The binder covered a mostly helical patch on an AraC family transcriptional regulator from Eubacteriales. Aromatic and aliphatic side chains filled much of this surface, with exposed backbone along one edge and charged residues along another.

Target sequence: MRNFYVLATALDYIENNICNNFSLDVVAKVCSSSLSNLHKLFSYAFGYSIKDYIQRRRHSLACHDLVTTKMSILDIAIKYQYNSHEVFIRAFKKLRGESPSTYRKNHSLPNLYQS

Starting binder, a 94-residue miniprotein: EEESEEEEAEIMSPVFDREIRRMLKELFEYRDKFLGAVEEKRRRGEFDADDPEIMRLFFQVFRALRLLRRRLRERGADTDFVDRLLVRLLRALQ

Predicted complex (target, then binder):
Amino acid sequence: MRNFYVLATALDYIENNICNNFSLDVVAKVCSSSLSNLHKLFSYAFGYSIKDYIQRRRHSLACHDLVTTKMSILDIAIKYQYNSHEVFIRAFKKLRGESPSTYRKNHSLPNLYQS
Amino acid sequence: EEESEEEEAEIMSPVFDREIRRMLKELFEYRDKFLGAVEEKRRRGEFDADDPEIMRLFFQVFRALRLLRRRLRERGADTDFVDRLLVRLLRALQ
């Protein structure tokens, strides 16, 4: 159960800071755990790394912003701490299979209501 | 007679065969047992994450969740809802 407390604490920090720049060393310190242990816990619980978790969360939130807001692709990349517009586009296409602009065009609906 | 299960099947993707649907039903039952027990203990001011009943119920839902994620991956399906559920369960322990 201690390891699940560590994991929950890490997740709280990550989710509260998902749009902010932070190091994984800070996450480890907040959890009173080693970075090595955090990597093992994320692999065990999710089947992928803590870095992949953060990337997947930022991607999911970016998808939401693409279909629900008029934010530019550049502004979304900045919001989610991608190093550049081009880095964001490559990462998005790798995960989704299409560009952010194509995703927005294909998935934006008038009066979209999220629950 | 449009069934709510048909609407749920539409939400659950075309890769949701009979095995996946059975595993989802089991997962939701374990989720409800765990979250219900946590809610009851908190309402009484008696919640302790190290409570043997809470621990047993958590591991039961956690195991079901991990098995379902593996089966979804084998079918090439998105696992986001399973991962979001895991986050919710972990936060309930705090």
């Amino acid at each position: 159960m201690r390891n699940f407390y560590v994991l929950a604490t890490a997740l709280d920090y990550i989710e509260n800071n998902i749009c902010n720049n932070f190091s994984l060393d800070v996450v480890a310190k907040v959890c009173s755990s080693s970075l090595s242990n955090l990597h093992k816990l994320f692999s065990y619980a999710f089947g992928y790394s803590i870095k992949d978790y953060i990337q997947r969360r930022r991607h999911s939130l970016a998808c939401h912003d693409l279909v629900t807001t008029k934010m530019s692709i550049l502004d979304i990349a900045i919001k989610y701490q991608y190093n550049s517009h081009e880095v964001f586009i490559r990462a998005f296409k790798k995960l989704r299979g299409e560009s952010p602009s194509t995703y927005r065009k294909n998935h934006s609906l008038p009066n979209l209501y999220q629950s | 007679e449009e069934e709510s299960e048909e609407e749920e099947a539409e939400i659950m993707s075309p890769v949701f065969d009979r095995e996946i649907r059975r595993m989802l039903k089991e997962l939701f039952e374990y989720r409800d047992k765990f979250l219900g027990a946590v809610e009851e203990k908190r309402r009484r001011g008696e919640f302790d994450a190290d409570d043997p009943e809470i621990m047993r119920l958590f591991f039961q839902v956690f195991r079901a969740l991990r098995l379902l994620r593996r089966r979804l991956r084998e079918r090439g399906a998105d696992t986001d809802f399973v991962d979001r559920l895991l986050v919710r369960l972990l936060r309930a322990l705090q």

The binder's third helix ran past target F4, Y44 and A45, while its fourth lay against target A8, L11 and F46. All structures and outcomes here were computed from models of the interface, not measured. Each step mutated the working design, meaning the best binder found up to that point.

## Step 1: R84→F and L93→G

With R84→F and L93→G, the binder was predicted to bind far worse. R84 had formed a salt bridge with target E15 and a hydrogen bond with target Y53, though it sat near the positive charge of target R57. L93 had only grazed the target. The variant could not be placed reliably, so neither mutation could be singled out, and both were dropped.

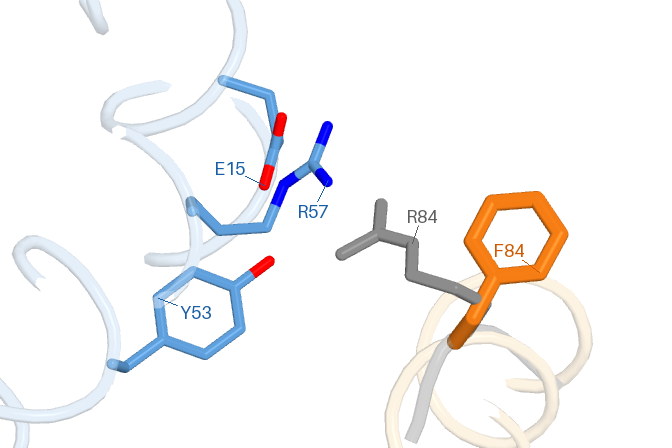
R84→F laid onto the earlier pose, with the old side chain gray, the new one orange, and target E15, Y53 and R57 blue. Dashes in these pictures mark polar contacts in a single prediction; the discussion ignores those that don't recur across predictions.

## Step 2: D83→F

For predicted binding, D83→F was highly detrimental. In helix 4, D83 had rested against target F46 and Y48 and hydrogen-bonded to the latter. With phenylalanine, no convincing binding mode emerged. An aromatic ring might seem at home among those neighbours, but it could not replace the hydrogen bond, which may have been the problem. D83 stayed.

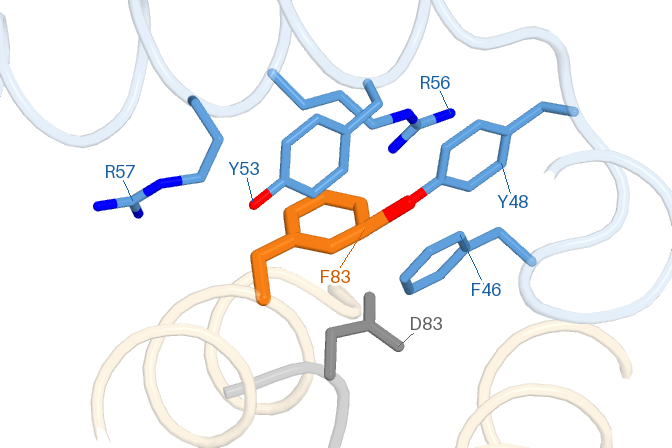
D83→F with target F46, Y48, Y53, R56 and R57.

## Step 3: L90→F

The change was L90→F, and the modelled hold on the target was looser. From helix 4, L90 had nestled among target F4, L7, A8 and L11. Phenylalanine kept those partners and also reached target A45, so lost contacts did not explain the result. Perhaps the rigid ring fitted less comfortably than leucine, which was retained.

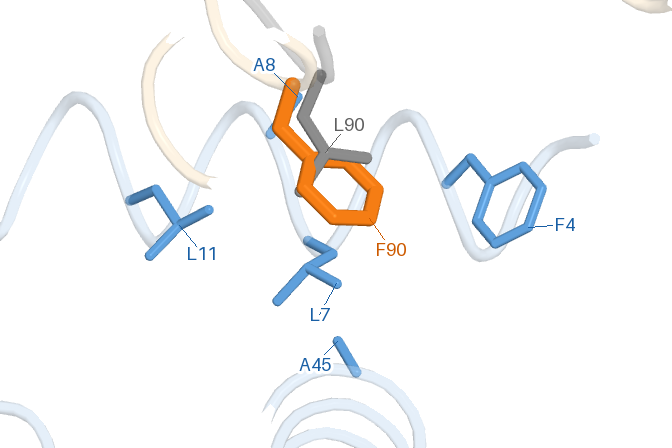
L90→F with target F4, L7, A8, L11 and A45.

## Step 4: R69→L

Against the working design, R69→L was far weaker in predicted binding. R69, in helix 3, had hydrogen-bonded to the backbone of target A45 and leaned on target F46. A leucine side chain cannot donate a hydrogen bond, a plausible reason why this variant had no dependable placement. It was discarded.

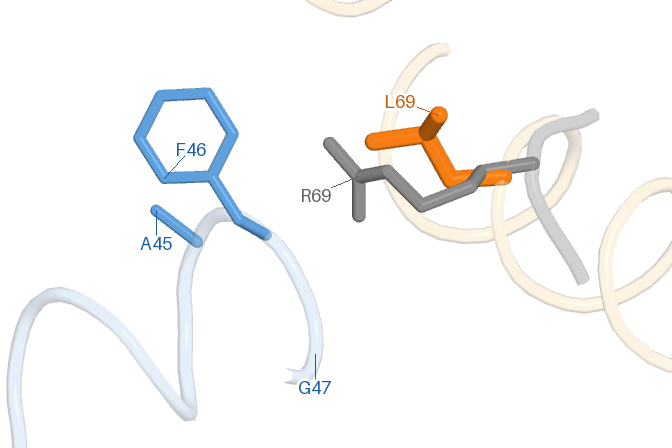
R69→L with target A45, F46 and G47.

## Step 5: D83→L

My read on D83→L was a large loss in predicted affinity. Where aspartate had touched target F46 and bonded to target Y48, leucine left the whole complex uncertain and was rejected. Both an aromatic and an aliphatic replacement had now failed, suggesting that the polar group mattered.

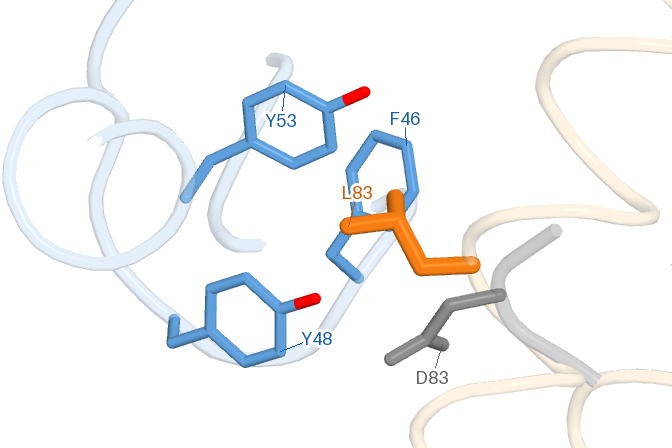
D83→L laid onto the earlier pose, with target F46, Y48 and Y53.

## Step 6: R66→Q

With R66→Q, the binder was expected to bind better. Arginine, in helix 3, had lain against target Y44 and hydrogen-bonded to its backbone. Glutamine gave up that packing but bonded to the backbone of both target Y44 and A45. Its shorter side chain, whose amide can donate and accept hydrogen bonds, probably matched this edge more neatly. Q66 entered the working design.

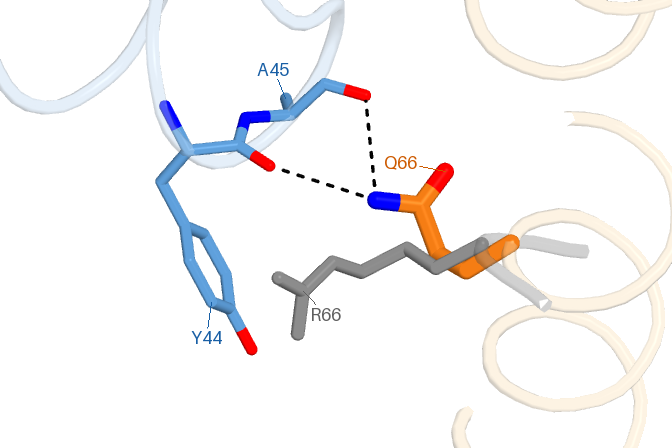
R66→Q with target Y44 and A45.

## Step 7: Q94→E

For computed binding, Q94→E was severely detrimental. Q94, the binder's C-terminal residue, had touched target A8 and, in this working design, hydrogen-bonded to target T9. Glutamate yielded no trustworthy complex and was not kept. Its negative charge may have been unwelcome near target D12.

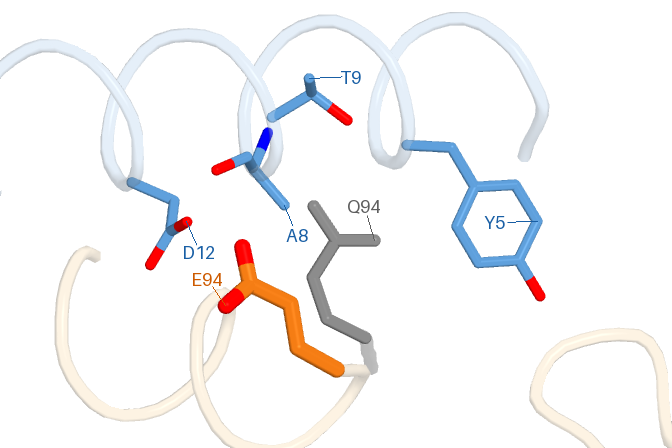
Q94→E with target Y5, A8, T9 and D12.

## Step 8: F58→E

The mutation was F58→E, and the predicted grip was far looser. F58, in helix 3, had pressed against target F4, whereas the glutamate variant could not be positioned with confidence. Putting a charge against that nonpolar ring was probably costly, and F58 remained.

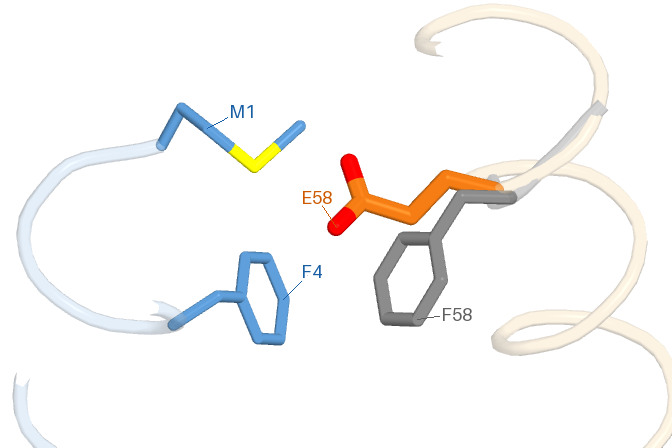
F58→E laid onto the earlier pose, with target M1 and F4.

## Step 9: F59→M

Compared with the working design, F59→M was predicted to bind far more strongly. This helix 3 phenylalanine had touched target M1 and F4, while methionine touched only the latter. Elsewhere, binder R69 gained a hydrogen bond to the backbone of target F46, and binder A49 lost its packing against target Y5. The flexible methionine may have let the helix settle better, though the contacts alone hardly explained so large a gain. M59 was carried forward.

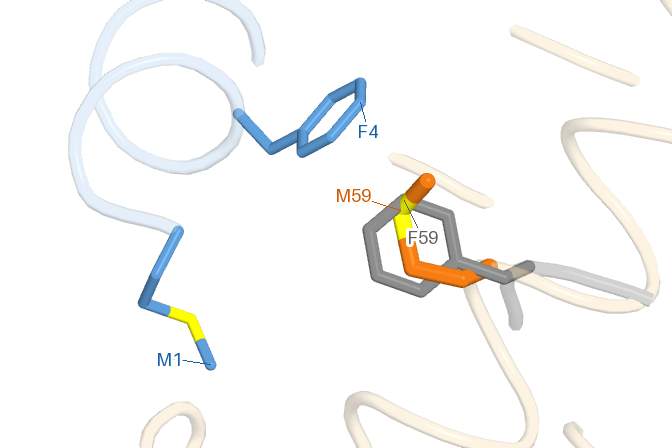
F59→M with target M1 and F4.

## Step 10: A77→H

My read on A77→H was no real difference in computed affinity. Neither residue at this loop position made lasting contact with the target. Binder R69 lost its new bond to target F46, and binder R91 no longer rested on target E15, without evident cost. The working design kept A77.

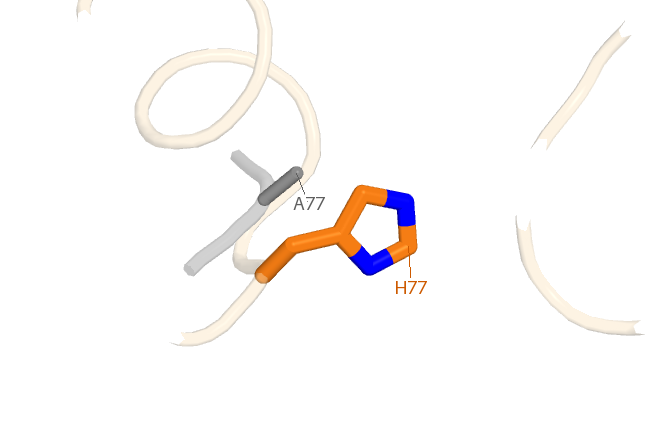
A77→H, with no target residue close enough to draw.

## Step 11: A49→K and D83→E

With A49→K and D83→E, the binder was predicted to bind worse. Loop residue A49 had only brushed target M1, while lysine lay against target Y5 and formed a backbone hydrogen bond with it. E83 preserved aspartate's contacts with target F46 and Y48, including the hydrogen bond.

Binder L93 also gained contact with target Y5, but binder Q66 lost its bond to the backbone of target Y44. That loss may have outweighed the additions, although it could not be assigned to either mutation. Both were left behind.

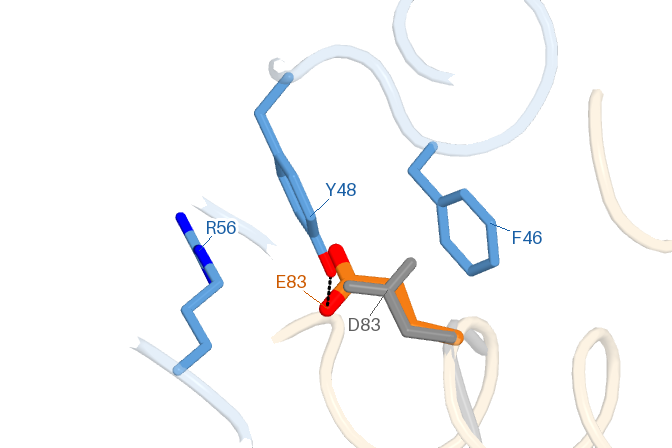
D83→E with target F46, Y48 and R56.

## Step 12: F62→V and L90→I

For modelled binding, F62→V with L90→I was strongly detrimental. In helix 3, F62 had covered target F4 and Y44, but the smaller valine scarcely reached the tyrosine. I90 kept target L7, A8 and L11 while losing target F4. Binder R91 also lost its packing against target D12, and new contacts from binder D50 and Q94 did not compensate. Withdrawing from target F4 at both positions was a likely cause, and the pair was rejected.

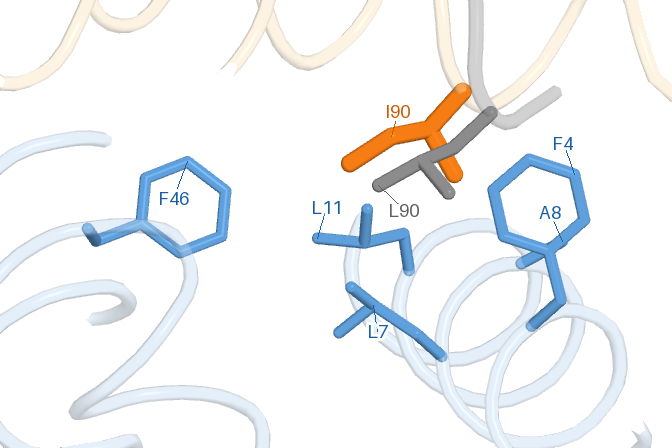
L90→I with target F4, L7, A8, L11 and F46.

## Step 13: R42→K

The change was R42→K, and the computed hold was neither tighter nor looser. This helix 2 position had no stable target contact with either side chain. Binder A49 and L93 both picked up contact with target Y5, to no apparent benefit, so R42 stayed.

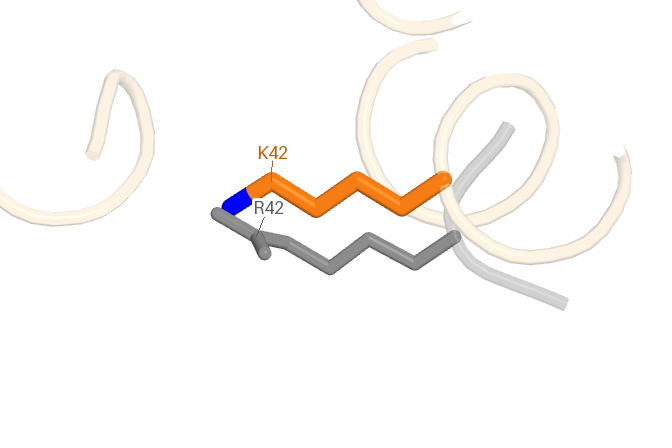
R42→K, with no target residue near enough to show.

## Step 14: R69→Q and Q94→L

Set against the working design, R69→Q with Q94→L gave stronger predicted binding. Q69 kept the hydrogen bond to the backbone of target A45 but gave up arginine's bond and packing with target F46. L94 retained contact with target A8 and extended to target D12, plausibly covering more surface without bringing a negative charge. This comparison alone could not divide the credit. Both mutations joined the working design.

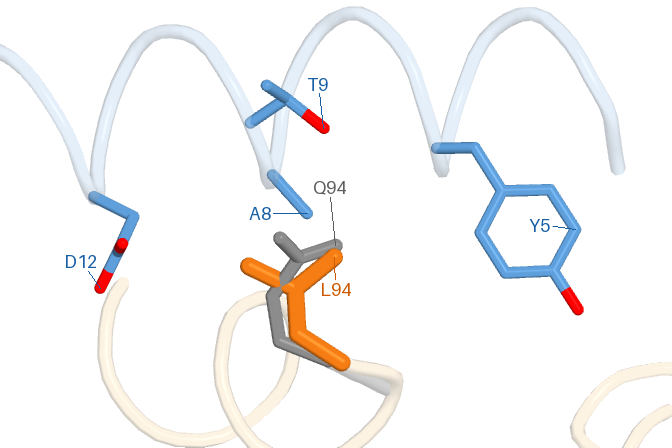
Q94→L with target Y5, A8, T9 and D12.

## Step 15: R84→M

I read R84→M as making no real difference to predicted affinity. By now R84 had lost its original bonds to target E15 and Y53 and simply sat near the like-charged target R57. Methionine removed that repulsion and packed against the same residue. The contacts looked more favorable, so they did not explain the tie. R84 was retained.

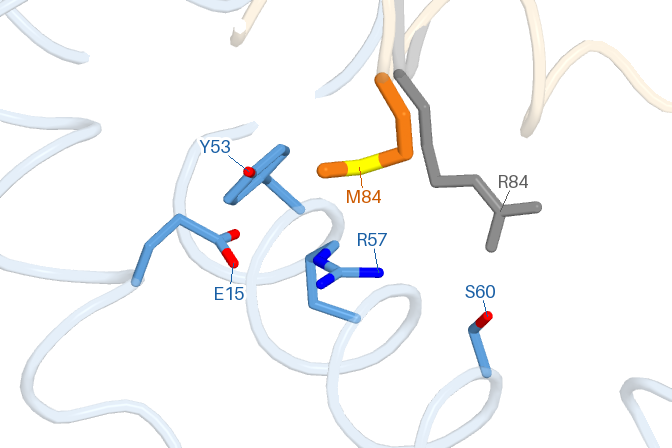
R84→M with target E15, Y53, R57 and S60.

## Step 16: R71→A

With R71→A, the binder was expected to bind about equally well. Although this position belonged to helix 3, neither arginine nor alanine engaged the target consistently, which probably made the side chain dispensable for binding. The mutation was not adopted.

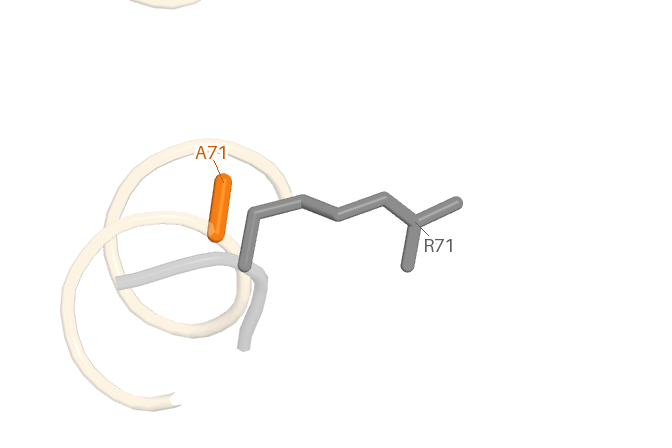
R71→A, with no target residue within drawing range.

## Step 17: E2→A

For predicted binding, E2→A was neutral. This helix 1 position had no persistent contact with the target before or after losing its charge, and the working design was unchanged.

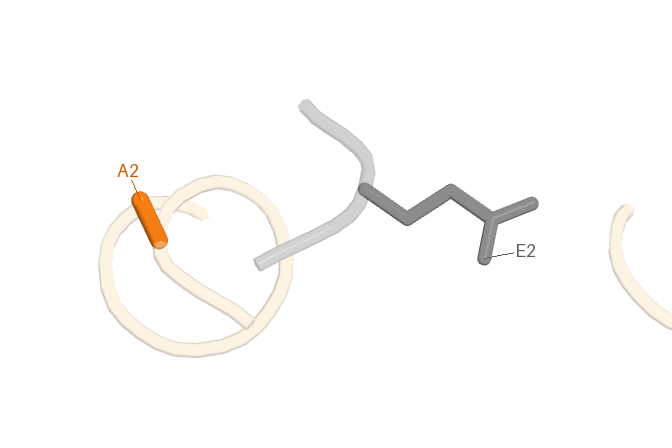
E2→A, with the old binder laid onto the new pose and no target residue close enough to draw.

## Step 18: E6→A

The mutation was E6→A, and the modelled grip stayed about the same. Here too, in helix 1, glutamate had no regular partner on the target and alanine found none. E6 was kept.

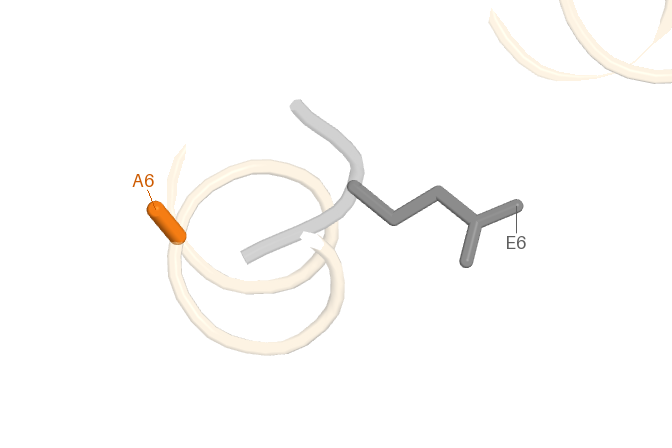
E6→A, with the old binder laid onto the new pose and no target residue near enough to show.

## Step 19: Q69→R

Relative to the working design, Q69→R was roughly equivalent in computed binding. Both residues hydrogen-bonded to the backbone of target A45, and arginine again leaned on target F46. Binder F58 gained contact with target M1, and binder Q66 bonded to the backbone of target A45, without a clear payoff. Since this reversal left L94 in place, the gain in step 14 probably came from Q94→L. Q69 stayed.

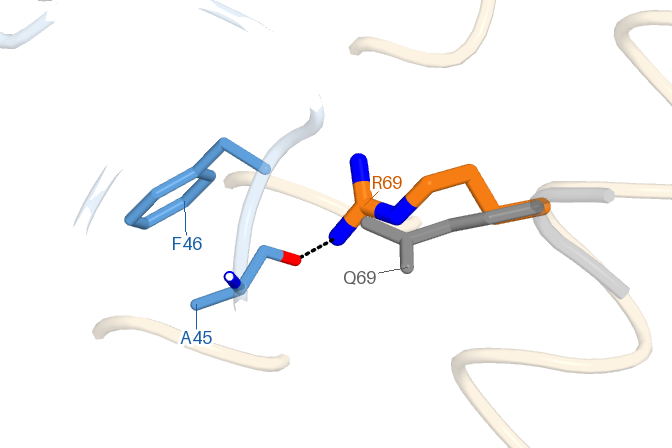
Q69→R with target A45 and F46.

## The resulting design

The best design carried F59→M, R66→Q, R69→Q and Q94→L. It was predicted to bind far better than the starting binder, with a confidently modelled interface.

Final sequence: EEESEEEEAEIMSPVFDREIRRMLKELFEYRDKFLGAVEEKRRRGEFDADDPEIMRLFMQVFRALQLLQRRLRERGADTDFVDRLLVRLLRALL

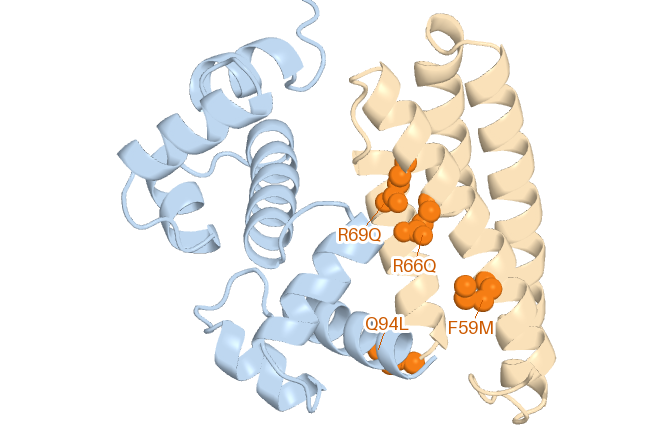
The whole final complex, with the target pale blue, the binder pale orange, and side chains that differ from the start as orange spheres.

The predictions favored a nonpolar cluster around target F4, built from binder F58, M59, F62 and L90. Shape appeared to matter, since methionine beat phenylalanine at 59 and leucine beat it at 90. Binder L86 and V87 extended this surface over target F46, and binder R91 formed a salt bridge with target D12, though none of these was tested. Leucine was the preferred residue at binder position 94, beside target A8 and D12.

Along target Y44 to Y48, the predictions favored hydrogen-bonding side chains on the binder: glutamine at 66, glutamine or arginine at 69, and aspartate at 83. Position 84 accepted arginine or methionine, and mutations away from the interface changed little. The models argued against hydrophobic replacements at binder positions 69 and 83, negative charge at 58 and 94, and changes that pulled 62 and 90 away from target F4 together.